Study questions on a nanobody against a RelE/ParE family toxin

The target is a bacterial RelE/ParE family toxin, the toxin half of a type II toxin-antitoxin system. The binder is a nanobody, and both chains are numbered sequentially from their first residue.

Target sequence: MSSYQFTPQAVEDLFEIWSYIAADDLDAADRVEEAIHTACGFLSDTPLAGRIREDLTALPLRFWIVQPYRNYWIAYHPEKKPLHVIRIIHAARNIPNILR
Starting nanobody: QVQLQESGGGLVQAGGSLRLSCAASGRTISDLNMGWFRQAPGKEREFVAAVLESSGKTYYADSVKGRFTISRDNAKNTVFLQMNSLKPEDTAVYYCAGMRYPYSGGVLRLIFYWGKGTQVTVSS

The two are predicted to dock like this:
């Protein structure tokens, strides 16, 4: 059984995302939340799937783009057990920044 | 488990104000994100406001921004909704909610603890 845990900041990130979407559509907020959890479960089983981004942090973190809601990135610590989800980022602008 | 009880609802004229209270028992709210939701007859429950546990940051539905203020008093185990400049479309049953994510496990979902609701009726 895969497992993961959120840091306190990642929990707040998730609430910020959910609350932002819920202001217009509670069902959409729930769907995005579920996609984030599905991605975290996948990363628990496949911790090296995300990309290393040394340009963003010196910490040993990887980044994963949530499907199908590609505006959301998961920053996580792949070597921790259970998997540590560090941040959940609404990152449409950050994807263009990665290419700079 | 937490039990939530709203109070302060009632009938008010348009342009008026009400302050809703939500008293919690069974556990402290200090580790919960707290929020308010509302449901008008024949409509789905909608988000109104939230205040986050760790940062104190607040979020509001666009329809209430600038008119409603959420706050919490952890010492009194109570959350509030100050509603100003009330409009007939604010008429609804208002629900207090405690919200958290489980910290680990497989598929994790937002857990809600719902209050029983309080009626707010805004007459024109």
């Amino acid at each position: 059984m895969s497992s993961y845990q959120f840091t306190p900041q990642a929990v707040e990130d998730l609430f910020e995302i959910w609350s932002y979407i819920a202001a217009d559509d509670l069902d959409a907020a729930d769907r995005v939340e579920e996609a984030i959890h599905t991605a975290c479960g996948f990363l628990s089983d496949t911790p090296l799937a995300g990309r290393i981004r040394e340009d963003l942090t010196a910490l040993p973190l990887r980044f994963w783009i949530v499907q199908p809601y590609r505006n959301y990135w998961i920053a996580y610590h792949p070597e921790k057990k259970p998997l540590h989800v560090i941040r959940i980022i609404h990152a449409a602008r950050n994807i263009p920044n990665i290419l700079r | 488990q937490v039990q939530l009880q709203e109070s302060g609802g009632g009938l008010v004229q348009a342009g008026g104000s009400l302050r809703l209270s939500c008293a919690a028992s069974g556990r402290t709210i200090s580790d919960l994100n707290m929020g308010w939701f509302r449901q008008a007859p024949g409509k789905e429950r909608e988000f109104v406001a939230a205040v986050l546990e760790s940062s104190g940051k607040t979020y509001y539905a666009d329809s209430v921004k600038g008119r409603f203020t959420i706050s919490r008093d952890n010492a009194k185990n109570t959350v509030f909704l100050q509603m100003n400049s009330l409009k007939p479309e604010d008429t609804a049953v208002y629900y207090c909610a405690g919200m958290r994510y489980p910290y680990s496990g497989g598929v994790l979902r937002l857990i809600f603890y719902w209050g029983k609701g309080t009626q707010v009726t805004v007459s024109s």

Structures and outcomes alike are computed, not measured: each verdict reflects how a structure prediction model scores the variant's interface, and real binding is unknown.

The site on the target is mostly helical. Target residues L14, F15 and W18 offer a greasy, aromatic surface, ringed by acids E12, E16, E33 and E34. Beside it lie a strand edge, Y4 to F6, and H37. In the starting model, the nanobody's CDR2 meets E12, E16 and S19, with K57 forming a salt bridge to E16. Its long CDR3 covers the rest: Y101 and L110 pack on F15, L108 on F6 and H37, and R109 pairs with E34. In each round, substitutions are made in the parent sequence, the best design so far.

Round 1 makes the substitution L108→W in CDR3. L108 packs on target F6 and H37, and its backbone hydrogen-bonds to Y4 and H37. Does a large aromatic side chain serve better here?

Result: The substitution is predicted to be damaging, and the parent sequence stays. The model finds no placement it trusts, so new contacts cannot be read. Tryptophan's bulk may simply be too much for this spot.

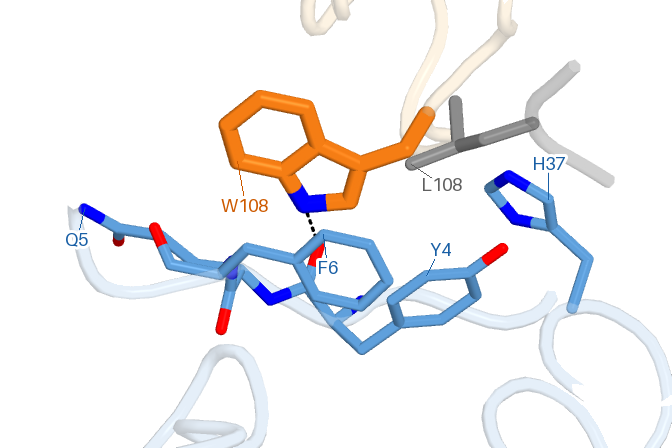
Close-up of L108→W, with the old side chain in gray, the new one in orange and target residues Y4, Q5, F6 and H37 in blue. These views use one predicted model apiece and draw its polar contacts as dashes; the text counts only contacts that most of the models share.

Round 2 pairs Y101→K with S104→D, both in CDR3. Y101 packs on L14, F15 and E33 and hydrogen-bonds to E33; S104 only grazes Y4 and Q5. Can a lysine beside E33 replace the tyrosine?

Result: The pair is inferior by the score and is not kept. Again the pose is too uncertain to read. Lysine could suit E33 but is a poor match for L14 and F15, a possible reason, though the pair alone cannot say which substitution matters.

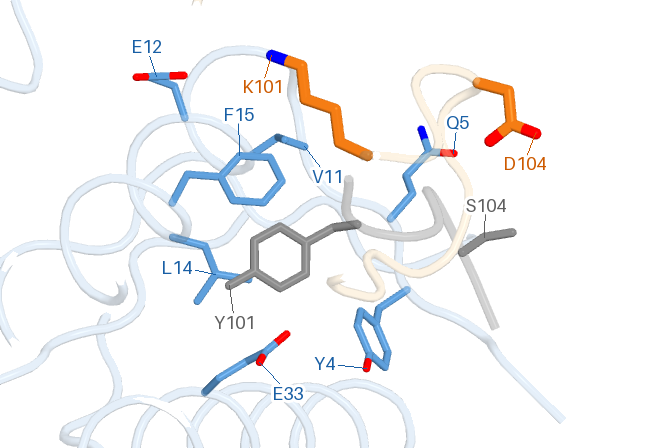
Close-up of Y101→K and S104→D, with target residues including L14, F15 and E33.

Round 3 tests S104→D by itself. What does an acid do where serine merely brushes Y4 and Q5?

Result: It is predicted to be tolerated, scoring about level with the parent sequence, which is retained. D104 holds no steady contact with the target, and little was there to lose. This points to Y101→K as the likelier source of the previous round's loss.

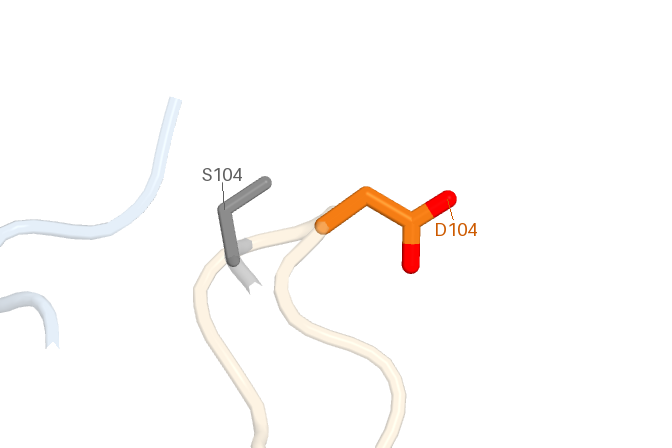
Close-up of S104→D, with the old binder laid onto the new pose and no target residue near enough to be drawn.

Round 4 makes A50→V in CDR2, where the alanine lightly touches S19. Does a somewhat larger nonpolar side chain change anything?

Result: Yes: V50 is predicted to be advantageous and enters the parent sequence. Its recorded contact is the same light touch on S19, so the contacts do not explain the gain.

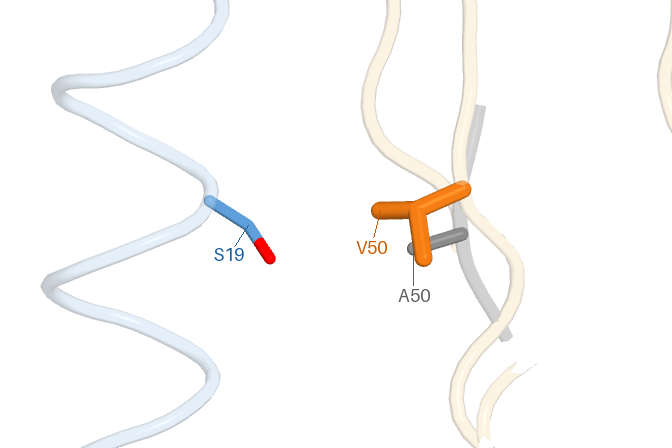
Close-up of A50→V, with target residue S19.

Round 5 returns to L108, now with L108→K. The leucine packs on F6 and H37, and its backbone hydrogen-bonds to H37. Would a long, charged side chain do as well?

Result: By the score it is inferior, so L108 remains. K108 keeps the backbone hydrogen bond but loses the packing on F6 and H37, and Y101 no longer packs on E33. A charged side chain is probably a weak substitute for a greasy one against F6.

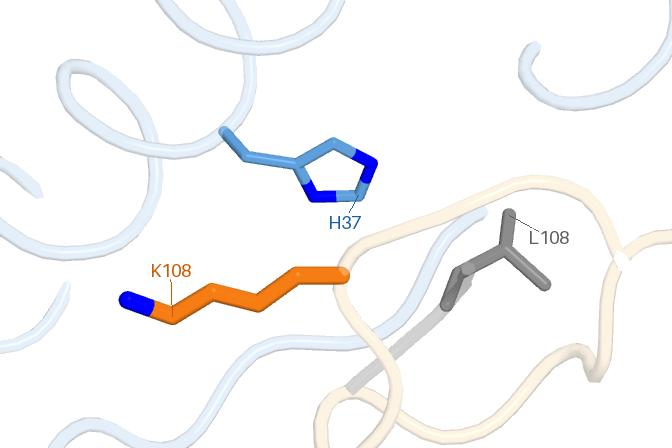
Close-up of L108→K, with the old binder laid onto the new pose and target residue H37.

Round 6 combines Y59→N in CDR2 with L110→A in CDR3. Y59 packs on E16 and S19 and hydrogen-bonds to E16. L110 packs on F15 and W18, with a backbone hydrogen bond to E33. What follows when both side chains shrink?

Result: The combination is predicted to be severely damaging and is dropped. No reliable pose emerges. Lost nonpolar surface against F15 and W18 is a plausible cause, but the two substitutions are not separated here.

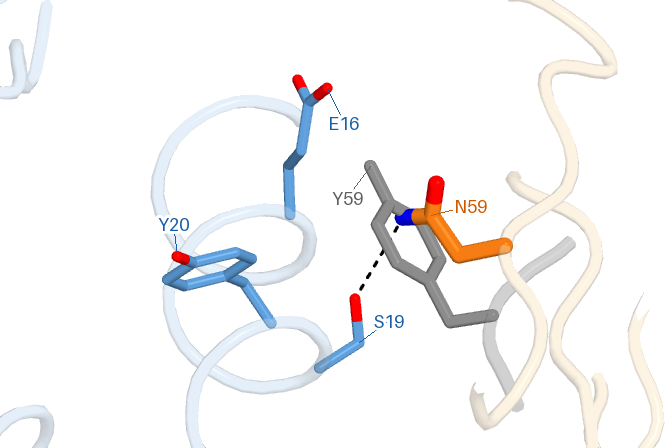
Close-up of Y59→N, with target residues E16, S19 and Y20.

Round 7 joins G106→L and L110→P, both in CDR3. G106 just touches Y4, while L110 has the F15, W18 and E33 contacts described above. Can the loop accept both?

Result: Far inferior by the score, the pair is rejected, and its pose is not dependable. Proline cannot donate a backbone hydrogen bond and restricts the chain, which may disturb the loop; the share due to G106→L is unknown.

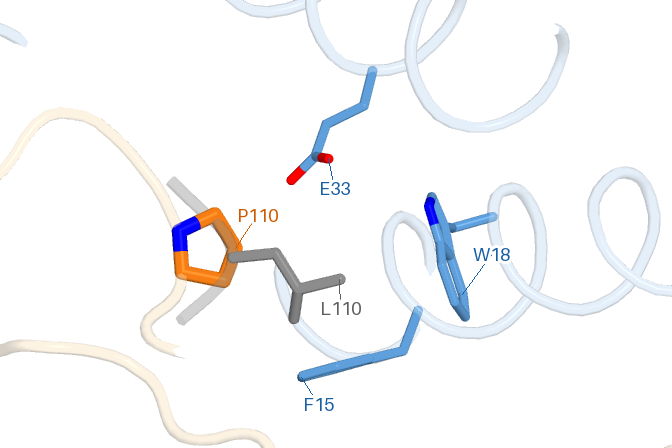
Close-up of L110→P, with the variant laid onto the earlier design's pose and target residues F15, W18 and E33.

Round 8 couples R100→D with L108→F in CDR3. R100 has no steady target contact; L108 packs on F6 and H37. Is phenylalanine a fair exchange for leucine in this setting?

Result: The answer is no, with the pair predicted to be damaging and the parent sequence unchanged. F108 still packs on F6 and keeps its backbone bond to H37, but not its packing there. D100 grazes F15, Y103 leaves V11, and L110 loses its backbone bond to E33. The larger ring may fit less well, though R100→D could contribute.

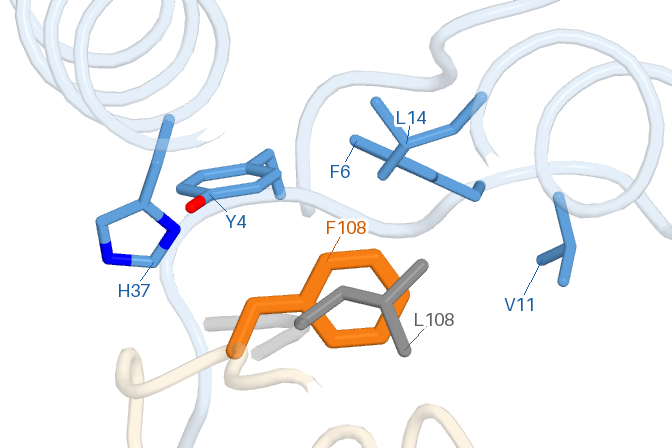
Close-up of L108→F, with target residues including F6, L14 and H37.

Round 9 tries Y59→N alone. The tyrosine packs on E16 and S19 and hydrogen-bonds to E16. Is it worth keeping?

Result: N59 is superior by the score and joins the parent sequence. It hydrogen-bonds to S19, a reasonable match of small polar groups. Yet R109 loses its salt bridge with E34 and L108 its backbone bond to H37, so the contacts explain the gain only partly. The heavy loss in the earlier pairing with L110→A now points toward L110.

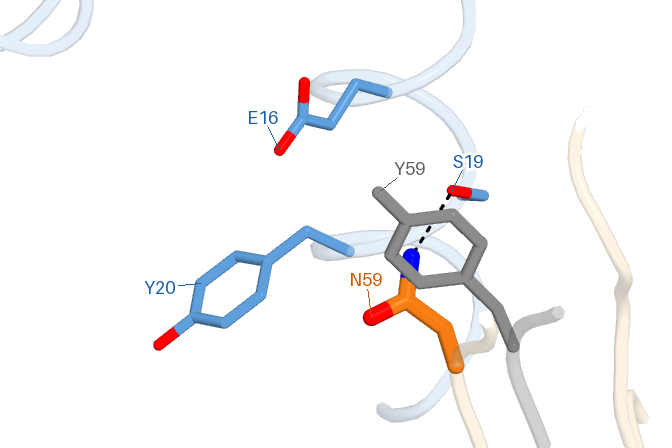
Close-up of Y59→N, with target residues E16, S19 and Y20.

Round 10 makes S104→K and G105→A together. In CDR3, S104 lightly touches S2, Y4 and Q5, and G105 touches S2. Do a lysine and an added methyl group help along this edge?

Result: Together they are predicted to be damaging, and neither is adopted. K104 has no steady contact, while A105 brushes S2, Y4 and Q5. Elsewhere F37 gains packing on W18, and S55 loses a backbone bond to E12. These mixed changes give no clear reason.

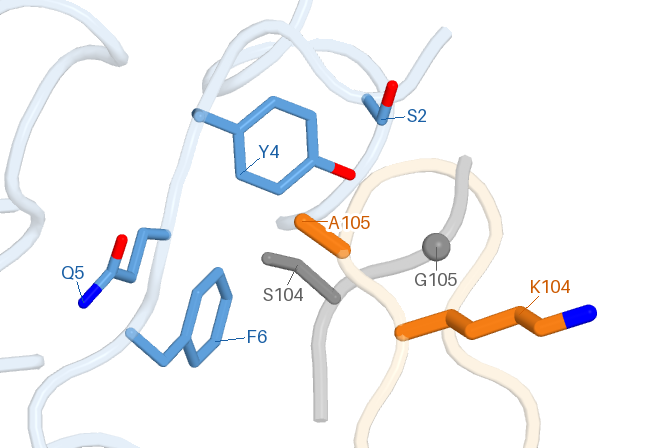
Close-up of S104→K and G105→A, with target residues S2, Y4, Q5 and F6.

Round 11 makes Y101→A and L110→R. Y101 packs on L14, F15 and E33 and bonds to E33; L110 packs on F15 and W18. Could an arginine near the acids make up for a lost ring?

Result: The pair is strongly inferior, and the parent sequence stands. Its pose cannot be trusted. Both substitutions remove nonpolar surface facing F15, a likely but unseparated cause.

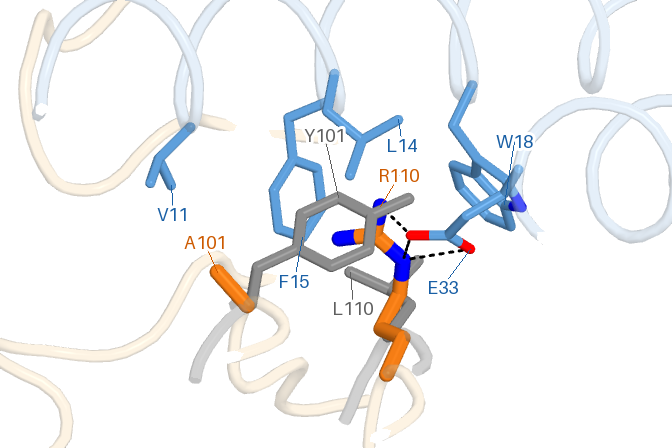
Close-up of Y101→A and L110→R, with target residues including F15, W18 and E33.

Round 12 joins N33→S in CDR1 with Y101→G. N33 packs on F15, as does Y101, which also reaches L14 and E33. How much side chain does this region need?

Result: More than this, it seems: the pair is predicted to be highly damaging and is discarded, with no firm pose. Glycine offers no side chain to cover L14 and F15, but the effect of N33→S is not isolated.

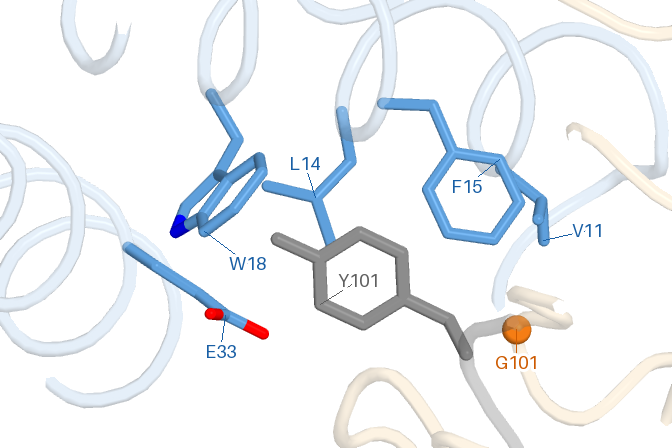
Close-up of Y101→G, with target residues including L14, F15 and E33.

Round 13 pairs N59→Q in CDR2 with V107→E in CDR3. N59 hydrogen-bonds to S19; V107 lightly touches H37. What do a longer amide and a new acid bring?

Result: The pair is predicted to be advantageous, and both substitutions enter the parent sequence. Q59 packs on S19 and Y20, perhaps because it is longer, while E107 has no steady contact. Y103 gains packing on T7, though S55 loses its bonds to E12. Credit cannot be divided between the two.

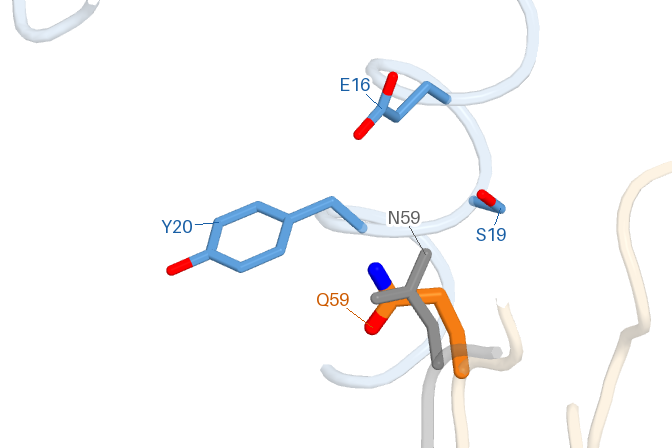
Close-up of N59→Q, with target residues E16, S19 and Y20.

Round 14 couples R100→D with L108→W. R100 makes no steady contact, and L108 now packs on S2, Y4 and F6. Does tryptophan fare differently in this parent sequence?

Result: It does not; the pair is far inferior by the score and is set aside. The pose is unreliable. Excess bulk at 108 is again a possible reason, with R100→D unresolved.

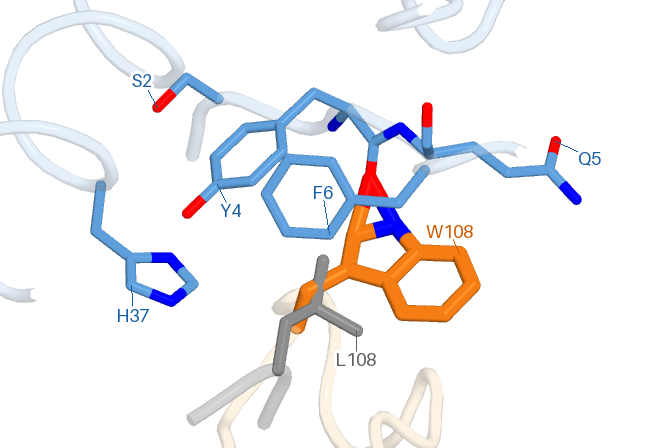
Close-up of L108→W, with target residues including Y4, F6 and H37.

Round 15 combines L108→W with L110→I. L108 packs on S2, Y4 and F6, and L110 on F15 and W18. Can the two nonpolar replacements share the work?

Result: This pair is predicted to be heavily damaging, so both leucines stay. I110 still packs on F15 and W18, but W108 sits against E34 and H37 instead of the strand. Y103 also loses its backbone pairing with F6. Tryptophan's size may force that shift.

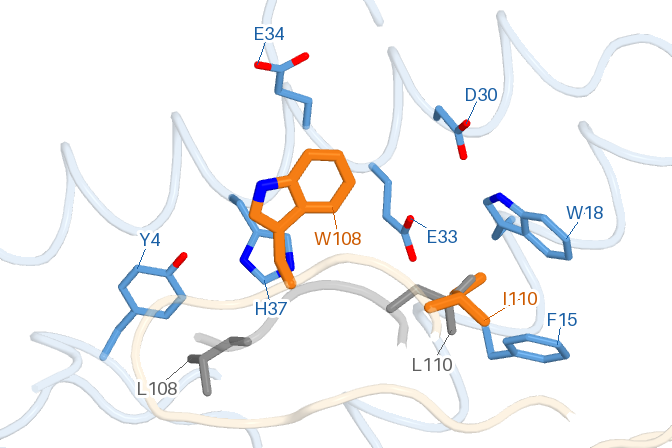
Close-up of L108→W and L110→I, with target residues including F15, W18, E34 and H37.

Round 16 puts tyrosine back with Q59→Y and adds L110→I. Q59 packs on S19 and Y20, L110 on F15 and W18. Are these conservative choices?

Result: The score says otherwise: the pair is greatly inferior and goes no further. Y59 retains S19 and Y20, and I110 even adds E33, but Y101 loses its contacts with E33 and V50 its packing on F15. The contacts do not fully account for so large a drop.

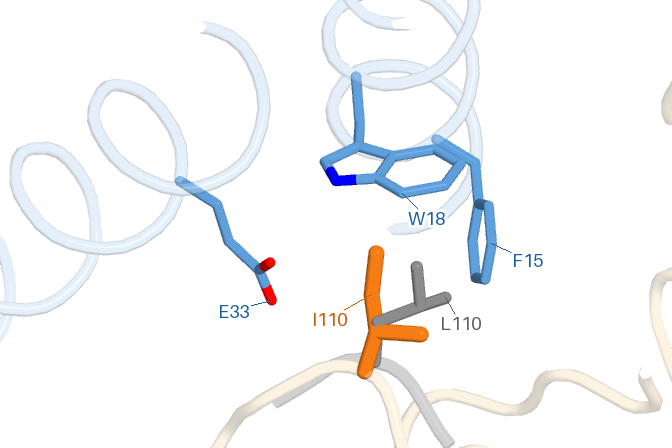
Close-up of L110→I, with target residues F15, W18 and E33.

Round 17 isolates L108→W in the current parent sequence, where the leucine packs on S2, Y4 and F6. Is the tryptophan harmful without a partner?

Result: Alone, it is predicted to be strongly damaging, and L108 is retained. W108 packs on E33, E34 and H37, abandoning the strand residues, and Y103 loses its backbone pairing with F6. A side chain this large probably cannot settle where leucine does.

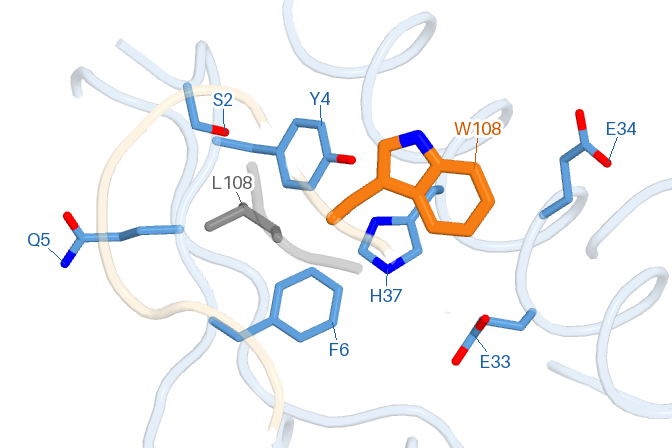
Close-up of L108→W, with target residues including Y4, F6, E34 and H37.

Round 18 pairs Q59→Y with L108→W. Q59 packs on S19 and Y20; L108 covers S2, Y4 and F6. Can tyrosine's reach toward E16 offset the change at 108?

Result: Evidently not, since the pair is far inferior and the parent sequence holds. Y59 bonds to E16 and packs on E16, S19 and Y20, but W108 only brushes H37. The lost strand packing is the likely problem, in line with L108→W alone.

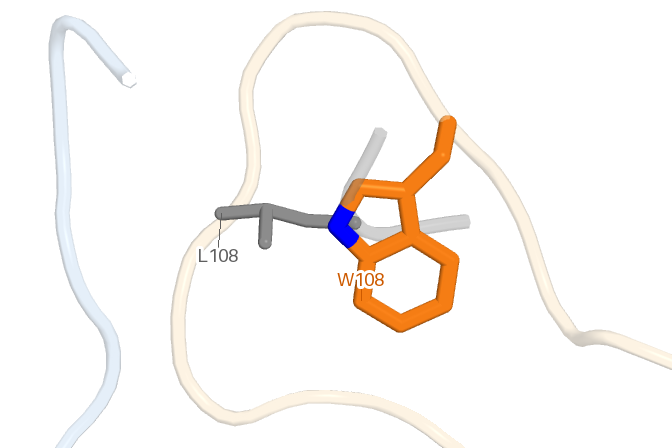
Close-up of L108→W, with the old binder laid onto the new pose and no target residue near enough to be drawn.

Round 19 makes Y101→I. The tyrosine packs on V11, L14, F15 and E33 and hydrogen-bonds to E33. Does the site need the ring and its hydroxyl, or only a nonpolar side chain?

Result: Isoleucine is predicted to be tolerated, roughly equal to tyrosine, and the parent sequence keeps Y101. I101 packs on F6, V11, L14 and F15 but gives up E33. Nonpolar bulk may therefore matter more here than the hydrogen bond.

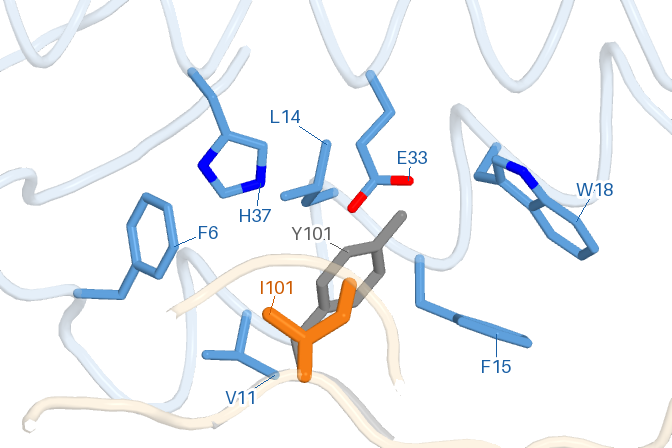
Close-up of Y101→I, with target residues including F6, L14, F15 and E33.

The overall best is the parent sequence from round 13, carrying A50→V, Y59→Q and V107→E, and it is far superior to the starting design by the score.

Final nanobody: QVQLQESGGGLVQAGGSLRLSCAASGRTISDLNMGWFRQAPGKEREFVAVVLESSGKTQYADSVKGRFTISRDNAKNTVFLQMNSLKPEDTAVYYCAGMRYPYSGGELRLIFYWGKGTQVTVSS

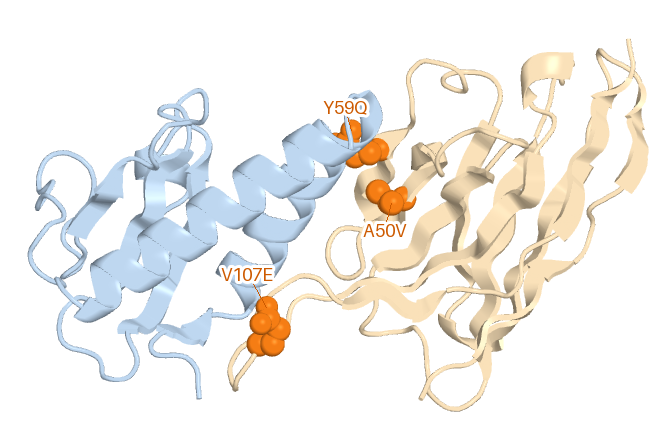
The whole final complex, with the target in pale blue, the binder in pale orange and the side chains that differ from the start as orange spheres.

What does this target want from a binder? The predictions favor a nonpolar CDR3 core over F15 and W18. At 101, tyrosine or isoleucine serves, while lysine, alanine and glycine appear only in losing pairs. At 110, leucine is the safe choice: every replacement tried loses, though always with a partner. At 108, leucine suits the strand edge around Y4 and F6; tryptophan and lysine each fail alone, and phenylalanine fails in a pair. In CDR2, valine at 50 is favored, and at 59 a polar amide near S19 looks better than tyrosine, clearly so for asparagine, less certainly for glutamine, which arrived with E107. Position 104 accepts an acid but contributes little. K57 and R109 match the target's acids E16 and E34 and are worth keeping, though neither was tested. What to avoid is oversized or charged side chains at 108, loss of nonpolar bulk at 101, and casual changes at 110.